Client: The target is single-stranded DNA-binding protein from Tenacibaculum maritimum.

Target sequence: MSSLKNSVTLFGNILNNPKLIPQSNNRKLVVFNFNVVEDYKDSNRKKRVSATIVNVIAWNEKAQYIYDNLKKGTQIAIDGRIKTRQLKIDRNTEYKTEVQIDEFLILNT

Starting binder: SLKAEIAEYKRMLDNAKSGEEKLRVAQEFAERNDIVLEIPEENKGMVMAHQDVLEKIFAMLAKVALEAEAERNQ

This is the structural model for those sequences.
């Protein structure tokens, strides 16, 4: 019901041309890496700059639009949620954390 | 002047031959201007591999340095 329990807002730029991946049941998945650089002051007023890179995904109609219209370097604002999927590599279980887009806005710069 | 320093470091960043060198240039600028540059270890490879990321990092460092100078001059 409520998406407020899992909500992420990010501003950043796309690091690679989005890749469109067909899925089962005629679903479409788009994937790309997303760069977020931000600044803040800590409790001691020390200035900090942080760079974070996240995996971003989108489904179906959004995926098609992103694939068709967004490129490496495009700046966007994302509203989405965190998703983690389990991967099996050899005998190990690994997890991939991704930001799933609910909505986005293309920013000028 | 800070603007001259920014221009000098931007030139150094642009002329650096590897992402590793570019990152070192950005880290040096941050240190000279009393800014902590935080890059998680697991992201350093991607940061060094993408000029876009390094350019955004430097742009943010320059912005923060200029804001700090402006605050001091109030």
């Amino acid at each position: 019901m409520s998406s407020l329990k899992n909500s992420v807002t990010l501003f950043g730029n796309i690091l690679n041309n989005p890749k469109l991946i067909p899925q089962s049941n005629n679903r479409k998945l788009v994937v790309f890496n997303f760069n977020v650089v931000e600044d803040y002051k800590d409790s001691n007023r020390k200035k900090r700059v942080s760079a974070t890179i996240v995996n971003v995904i989108a489904w179906n109609e959004k995926a098609q639009y992103i694939y068709d219209n967004l490129k490496k370097g495009t700046q966007i604002a994302i509203d989405g949620r965190i998703k983690t999927r389990q991967l099996k590599i050899d005998r190990n279980t690994e997890y991939k954390t991704e930001v799933q887009i609910d909505e986005f806005l293309i920013l000028n710069t | 002047s800070l603007k001259a320093e920014i221009a000098e470091y931007k030139r150094m960043l642009d002329n650096a031959k590897s992402g590793e060198e570019k990152l070192r240039v950005a880290q040096e600028f941050a240190e000279r201007n009393d800014i902590v540059l935080e890059i998680p270890e697991e992201n350093k490879g991607m940061v060094m591999a993408h000029q876009d990321v390094l350019e955004k990092i430097f742009a943010m460092l320059a912005k923060v340095a200029l804001e700090a100078e402006a605050e001091r001059n109030q």

Consultant: None of these binders has been made or assayed; all structures and binding effects are predictions.

Client: What does the binder swap Glu38Met do?

Consultant: Glu38 pairs its backbone with target Val49 and Ala51, salt-bridges Arg48, hydrogen-bonds to Tyr40 and rests against Ser50. The variant ranks worse and has no reliable placement, possibly because methionine cannot replace the charged interaction.

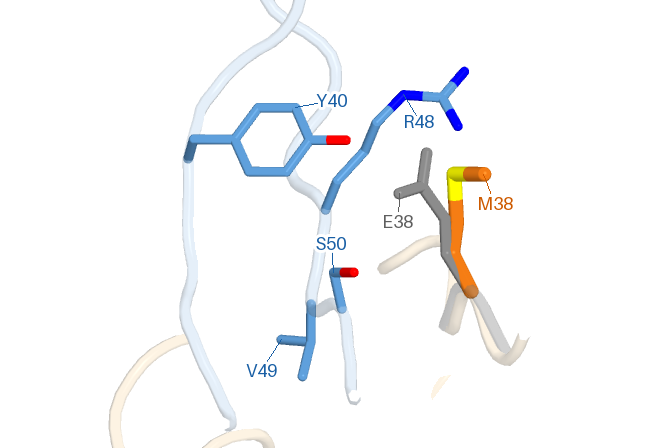
Glu38Met is shown with the old side chain gray, the new one orange, and target Tyr40, Arg48, Val49 and Ser50 blue. Dashes in these pictures mark polar contacts in a single prediction; the text goes by what most predictions agree on, which may be fewer bonds.

Client: And His50Asn?

Consultant: This loop histidine only grazes target Leu15. The variant outperforms the start in silico and becomes the template for further swaps. Asn50 brushes target Leu15 and Lys72, while binder Asp34 gains a salt bridge and a backbone hydrogen bond with target Lys47, so the benefit may be indirect.

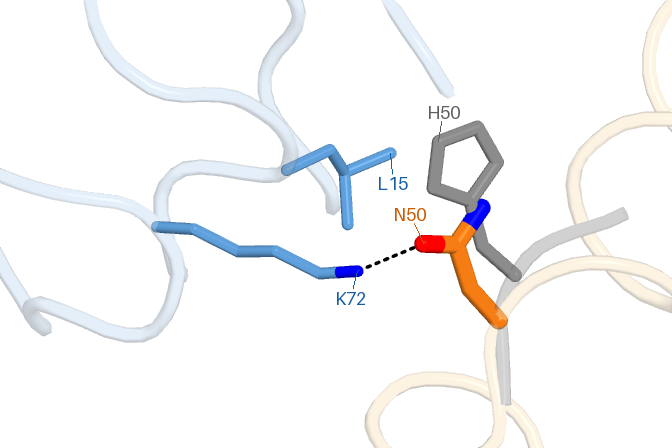
His50Asn appears beside target Leu15 and Lys72.

Client: What about Lys56Ile?

Consultant: Lys56, in helix 4, lies against target Asn13. Predicted affinity is far lower, and no dependable pose emerges. A branched hydrophobic residue may suit that polar neighbor poorly.

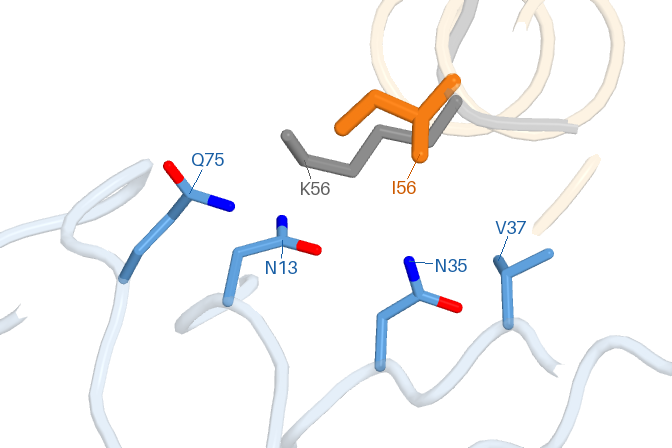
Lys56Ile is overlaid on the template's pose near target Asn13, Asn35, Val37 and Gln75.

Client: How does Asp34Lys/Val53Thr fare?

Consultant: Loop residue Asp34 salt-bridges target Lys46 and Lys47, and Val53 in helix 4 contacts target Leu15 and Asn35. The pair ranks far worse, with its placement uncertain. Charge repulsion or added polarity beside the leucine could be responsible.

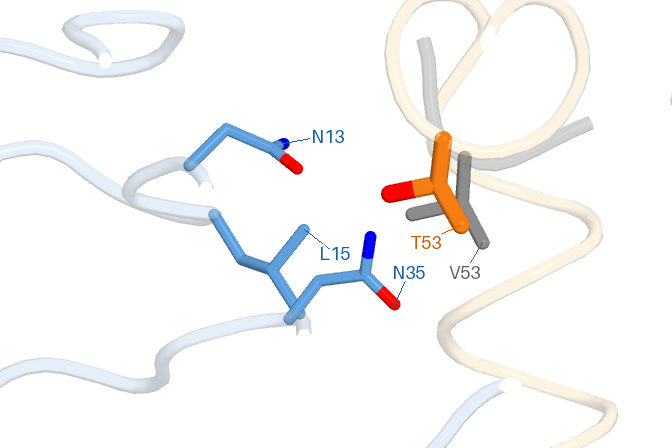
Val53Thr is shown with target Asn13, Leu15 and Asn35.

Client: And Glu71Arg?

Consultant: Glu71, late in helix 4, forms a salt bridge with target Lys41. The ranking hardly moves, and the template stays. Arginine puts like charges together, so that bridge probably contributes little.

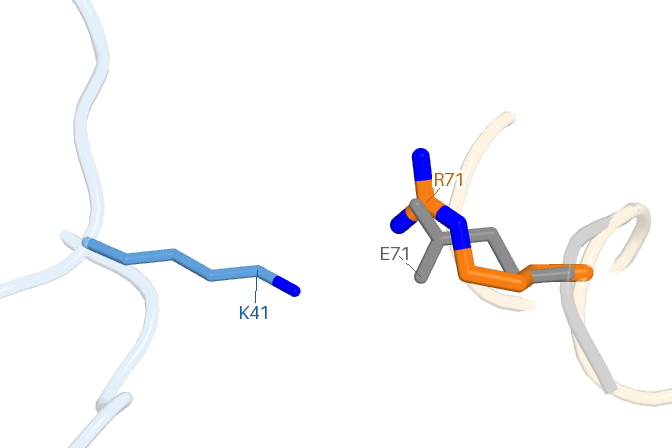
Glu71Arg appears beside target Lys41.

Client: What happens with Met60Asn?

Consultant: Met60 reaches from helix 4 across target Val37, Glu38, Asp39 and Val49. This variant underperforms in silico. Asparagine keeps the Val37 contact and hydrogen-bonds to Asp39, which apparently cannot repay the lost nonpolar coverage.

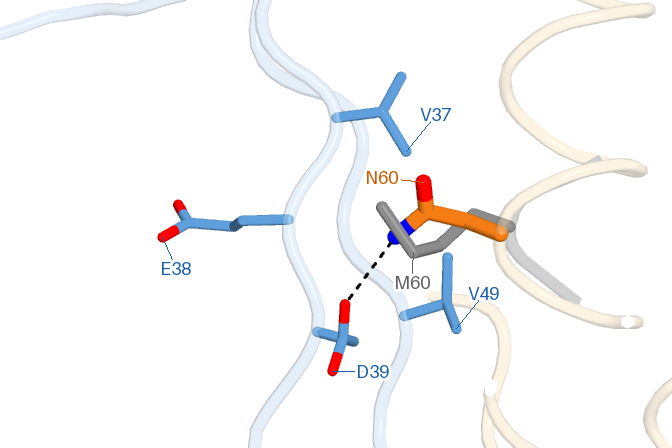
Met60Asn is shown against target Val37, Glu38, Asp39 and Val49.

Client: And Val64Trp?

Consultant: Val64, a helical turn along, nestles against target Asp39 and Lys47. With tryptophan, the design ranks far lower and cannot be placed with confidence. The ring is probably too bulky for that space.

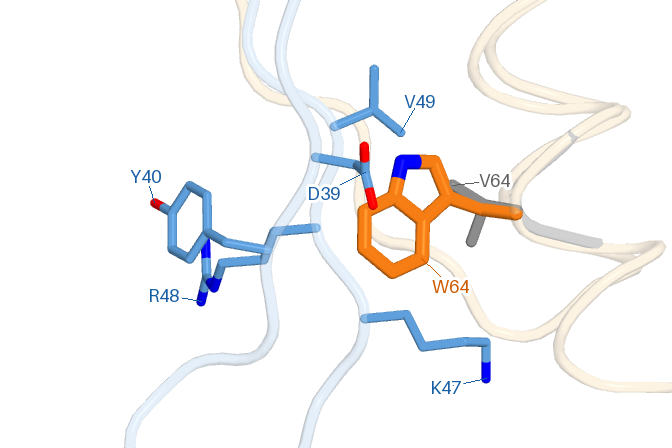
Val64Trp is overlaid on the template's pose near target Asp39, Lys47 and Val49.

Client: What about Asn43Gln/Asp52Phe?

Consultant: Asn43 in helix 3 contacts target Ile53, while Asp52 in helix 4 scarcely reaches target Lys72. Predicted affinity is higher, making this the template. Gln43 adds a hydrogen bond to the backbone of Ile53, and Phe52 covers target Asn13 and Gly73. Binder Asn50 settles onto target Leu15, though binder Met46 and Lys56 loosen from target Asn33 and Asn13, respectively. Longer reach, aromatic packing or both may help.

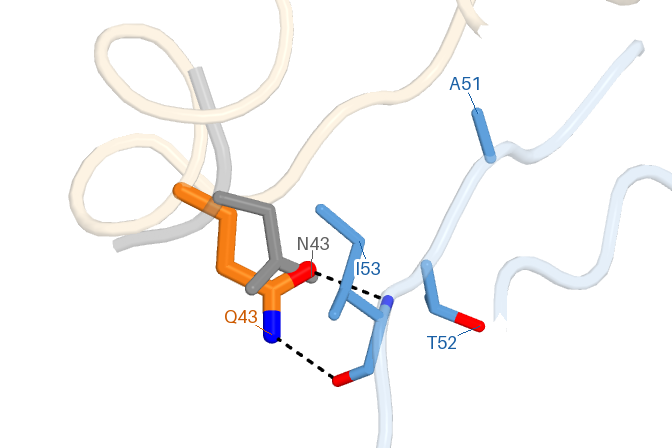
Asn43Gln appears with target Ala51, Thr52 and Ile53.

Client: And Glu38Tyr/Pro40Ile?

Consultant: The binder's Glu38 side chain engages target Tyr40, Arg48 and Ser50, and its loop residue Pro40 skims target Ala51 and Thr52. The variant underperforms badly in silico. Tyr38 retains only backbone pairing, Ile40 makes no lasting contact, and binder Asp34 loses its bonds to target Lys47. Losing either the charge or proline's rigidity could explain it.

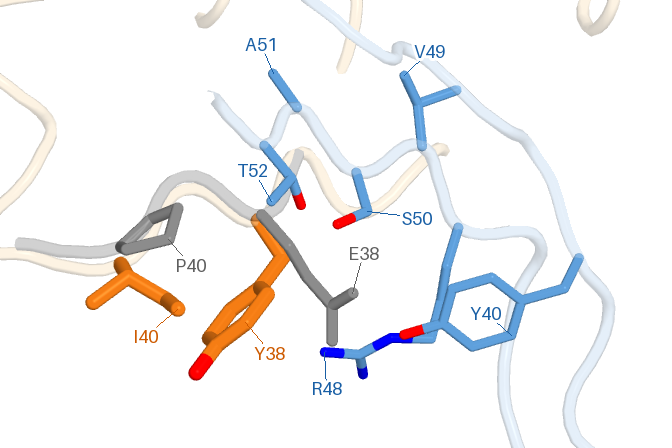
Glu38Tyr/Pro40Ile is shown with target Tyr40 and Arg48 through Thr52.

Client: How about Val36Met/Met60Ile?

Consultant: Strand residue Val36 pairs with the backbone of target Lys47 and Val49 and touches Lys46 and Arg48. Binder Met60 spans target Val37 through Asp39, plus Val49. Together the swaps rank lower. Met36 preserves its contacts, while Ile60 loses target Glu38. Shorter reach at 60 would fit the asparagine result, but neither swap is isolated.

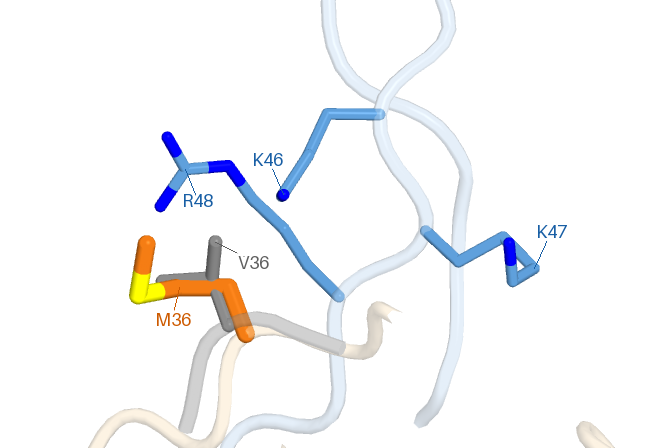
Val36Met appears beside target Lys46, Lys47 and Arg48.

Client: And Glu38Asp?

Consultant: The glutamate bonds with both target Tyr40 and Arg48. Predicted affinity is essentially unchanged, and the template keeps glutamate. Aspartate holds the salt bridge and backbone pairing without reaching Tyr40, suggesting that charge matters more than that hydrogen bond.

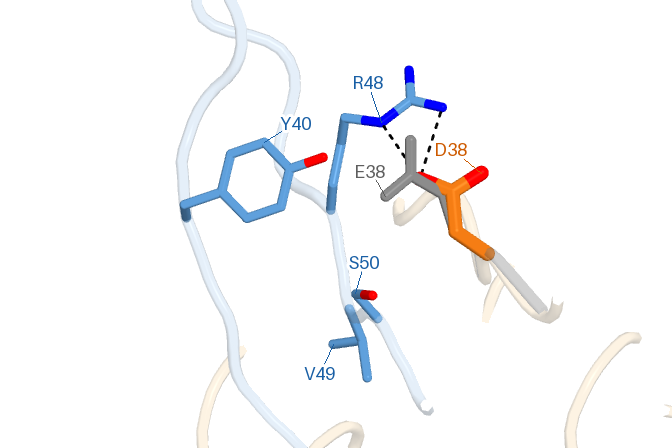
Glu38Asp is shown with target Tyr40, Arg48, Val49 and Ser50.

Client: What does Val47Ile do?

Consultant: Val47 in helix 3 makes only glancing contact with target Ile53. The variant ranks higher and takes over as the template. Isoleucine rests on target Ala51 and Ile53, its extra carbon plausibly filling a hydrophobic gap. Binder Asp34 also gains packing against target Lys46.

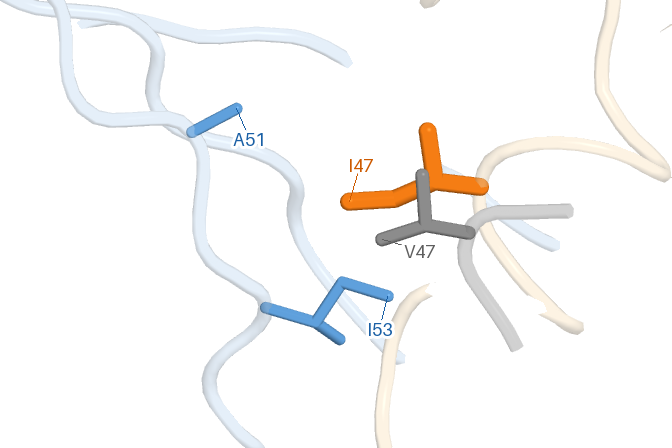
Val47Ile appears with target Ala51 and Ile53.

Client: And Gln51Arg?

Consultant: Gln51 in helix 4 has no persistent target contact. Predicted affinity is lower with arginine, which finds no partner either. The cost may be indirect: binder Asn50 loses a hydrogen bond it now makes to target Lys72, and binder Phe52 leaves target Leu15, although binder Val53 picks that leucine up.

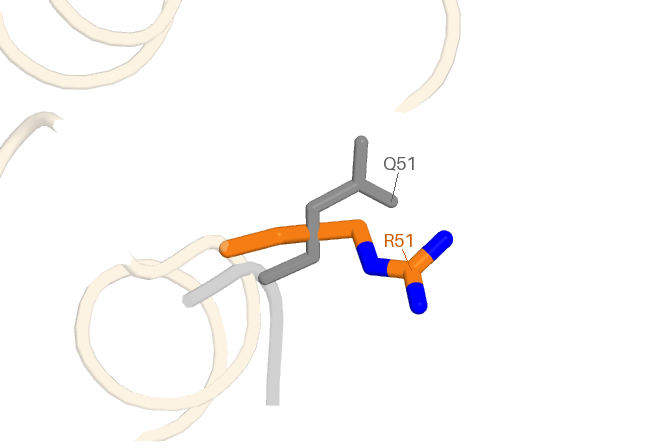
Gln51Arg is shown with no target residue close enough to draw.

Client: What about Lys3Glu?

Consultant: Lys3 sits in helix 1, away from the target. The variant ranks about level and is not carried forward. Glutamate is equally out of reach, which probably explains the indifference.

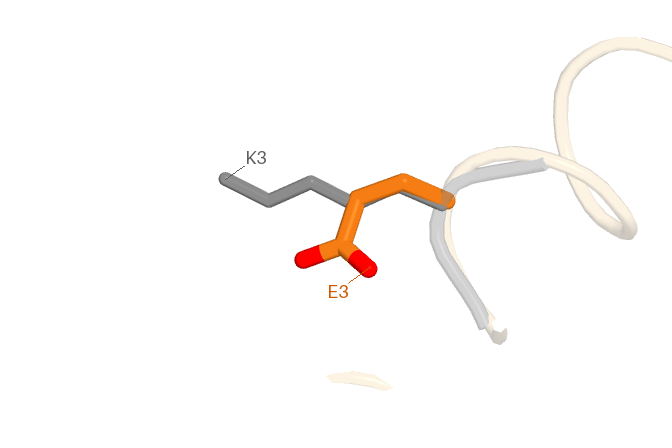
Lys3Glu appears with no target residue nearby.

Client: And Glu71Arg on this template?

Consultant: Glu71 still pairs with target Lys41. Again the ranking is about the same, so glutamate stays. Arginine sits near that lysine without evident penalty, perhaps because water screens the charges.

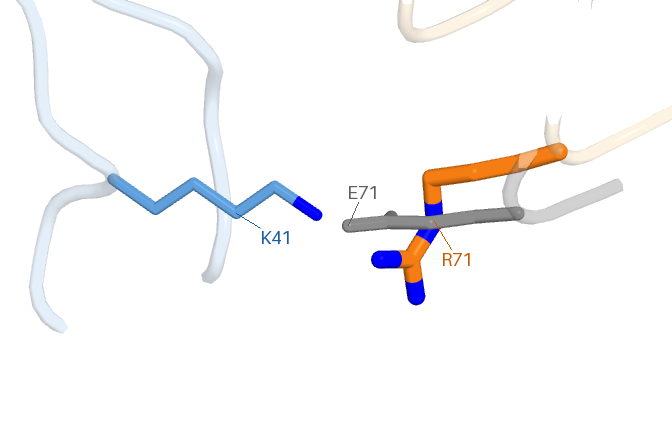
Glu71Arg is shown next to target Lys41.

Client: How does Asn50Ser fare?

Consultant: Asn50 leans on target Leu15 and hydrogen-bonds to Lys72. Serine underperforms in silico. It merely grazes Leu15, and binder Phe52 loses its packing against both target residues. Asparagine's length and amide seem to hold this patch together.

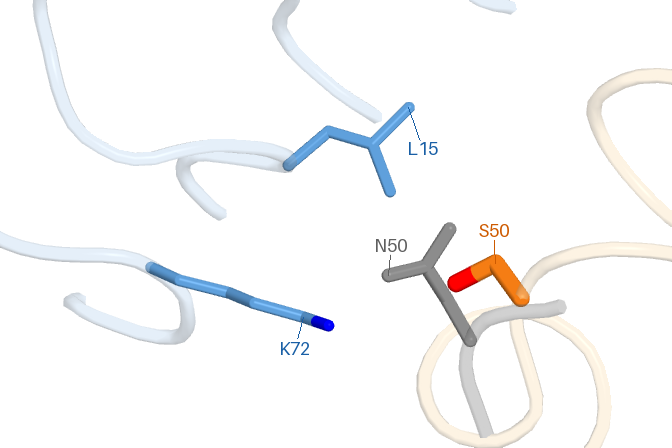
Asn50Ser appears beside target Leu15 and Lys72.

Client: And Lys3Glu/Ala70Glu?

Consultant: Neither Lys3 in helix 1 nor Ala70 in helix 4 regularly touches the target. Predicted affinity holds roughly steady, leaving the template as it is. Neither glutamate finds a partner, so the added negative charge probably goes unfelt.

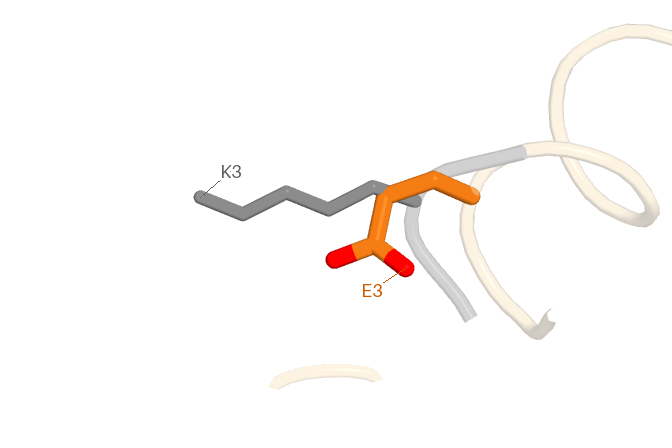
Lys3Glu is shown without any neighboring target residue.

Client: What about Glu38Ala?

Consultant: Binder Glu38 still bonds with target Tyr40 and Arg48. The alanine variant ranks worse. Backbone pairing and contact with target Ser50 survive, but both side-chain bonds disappear. Since aspartate is tolerated, the missing salt bridge is the likelier cause.

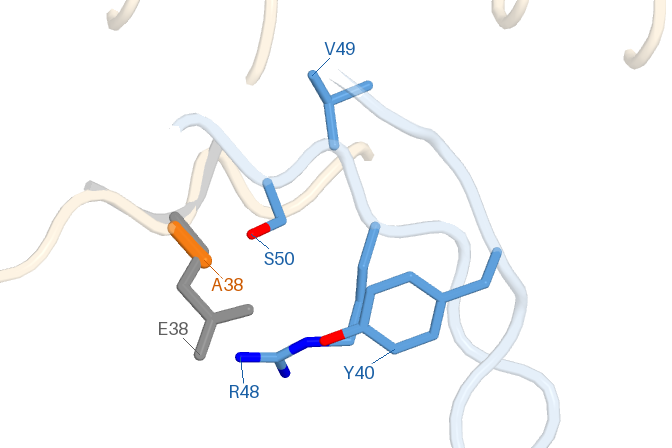
Glu38Ala appears with target Tyr40, Arg48, Val49 and Ser50.

Client: And Phe52Asp/Lys56Ile?

Consultant: Phe52 covers target Asn13, Leu15, Lys72 and Gly73, while Lys56 just brushes target Asn13 and Val37. This variant ranks far lower. Asp52 keeps only a faint contact with Gly73, whereas Ile56 presses against Asn13 and Val37. Losing the ring plausibly hurts, but Lys56Ile alone also ranks far lower on an earlier template, so the blame cannot be assigned.

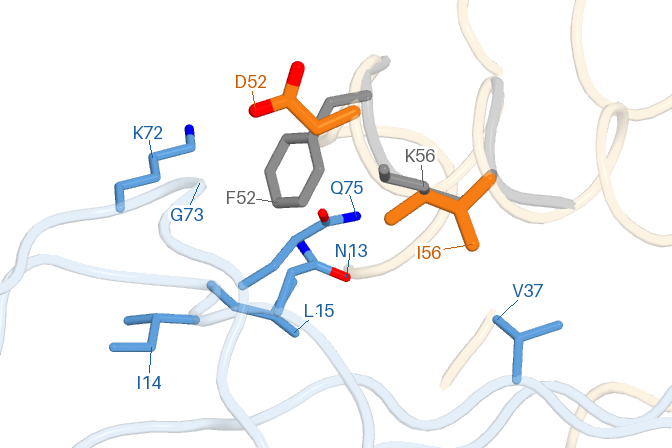
Phe52Asp/Lys56Ile is shown with target Asn13, Leu15, Val37, Lys72 and Gly73.

Client: Which design comes out best overall?

Consultant: The one carrying Asn43Gln/Val47Ile/His50Asn/Asp52Phe. It ranks far better than the start, and its interface is predicted with confidence.

Final binder: SLKAEIAEYKRMLDNAKSGEEKLRVAQEFAERNDIVLEIPEEQKGMIMANQFVLEKIFAMLAKVALEAEAERNQ

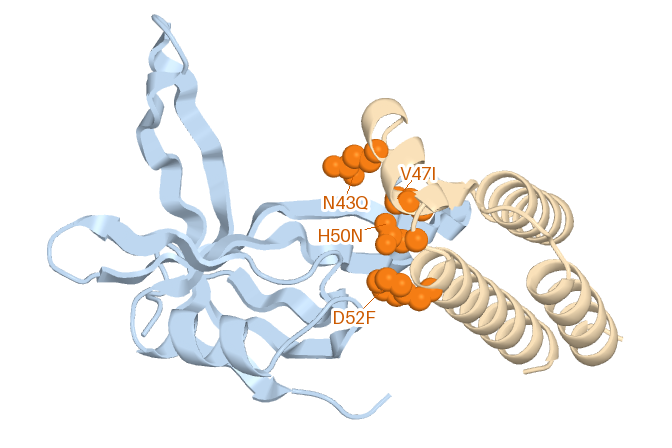
The final complex shows the target in pale blue and the binder in pale orange, with side chains changed from the start as orange spheres.

Client: So what does this target want from a binder?

Consultant: The predictions favor a short binder strand, Val36 through Glu38, paired with the backbone of target Lys47, Val49 and Ala51. Acidic side chains suit this basic stretch: glutamate or aspartate at 38 for target Arg48, and probably Asp34 for target Lys46 and Lys47.

They also favor well-fitted nonpolar side chains: Ile47 against target Ala51 and Ile53, a long Met60 across target Val37 and Val49, and a compact Val64. Binder Asn50 suits target Leu15 and Lys72. Binder Gln43 and Phe52, supported as a pair, add a hydrogen bond to the target's backbone and aromatic coverage.

They disfavor removing the charge at binder position 38, shortening 50 or 60, and placing arginine at 51, isoleucine at 56 or tryptophan at 64. The charge swaps at binder positions 3, 70 and 71 make little predicted difference.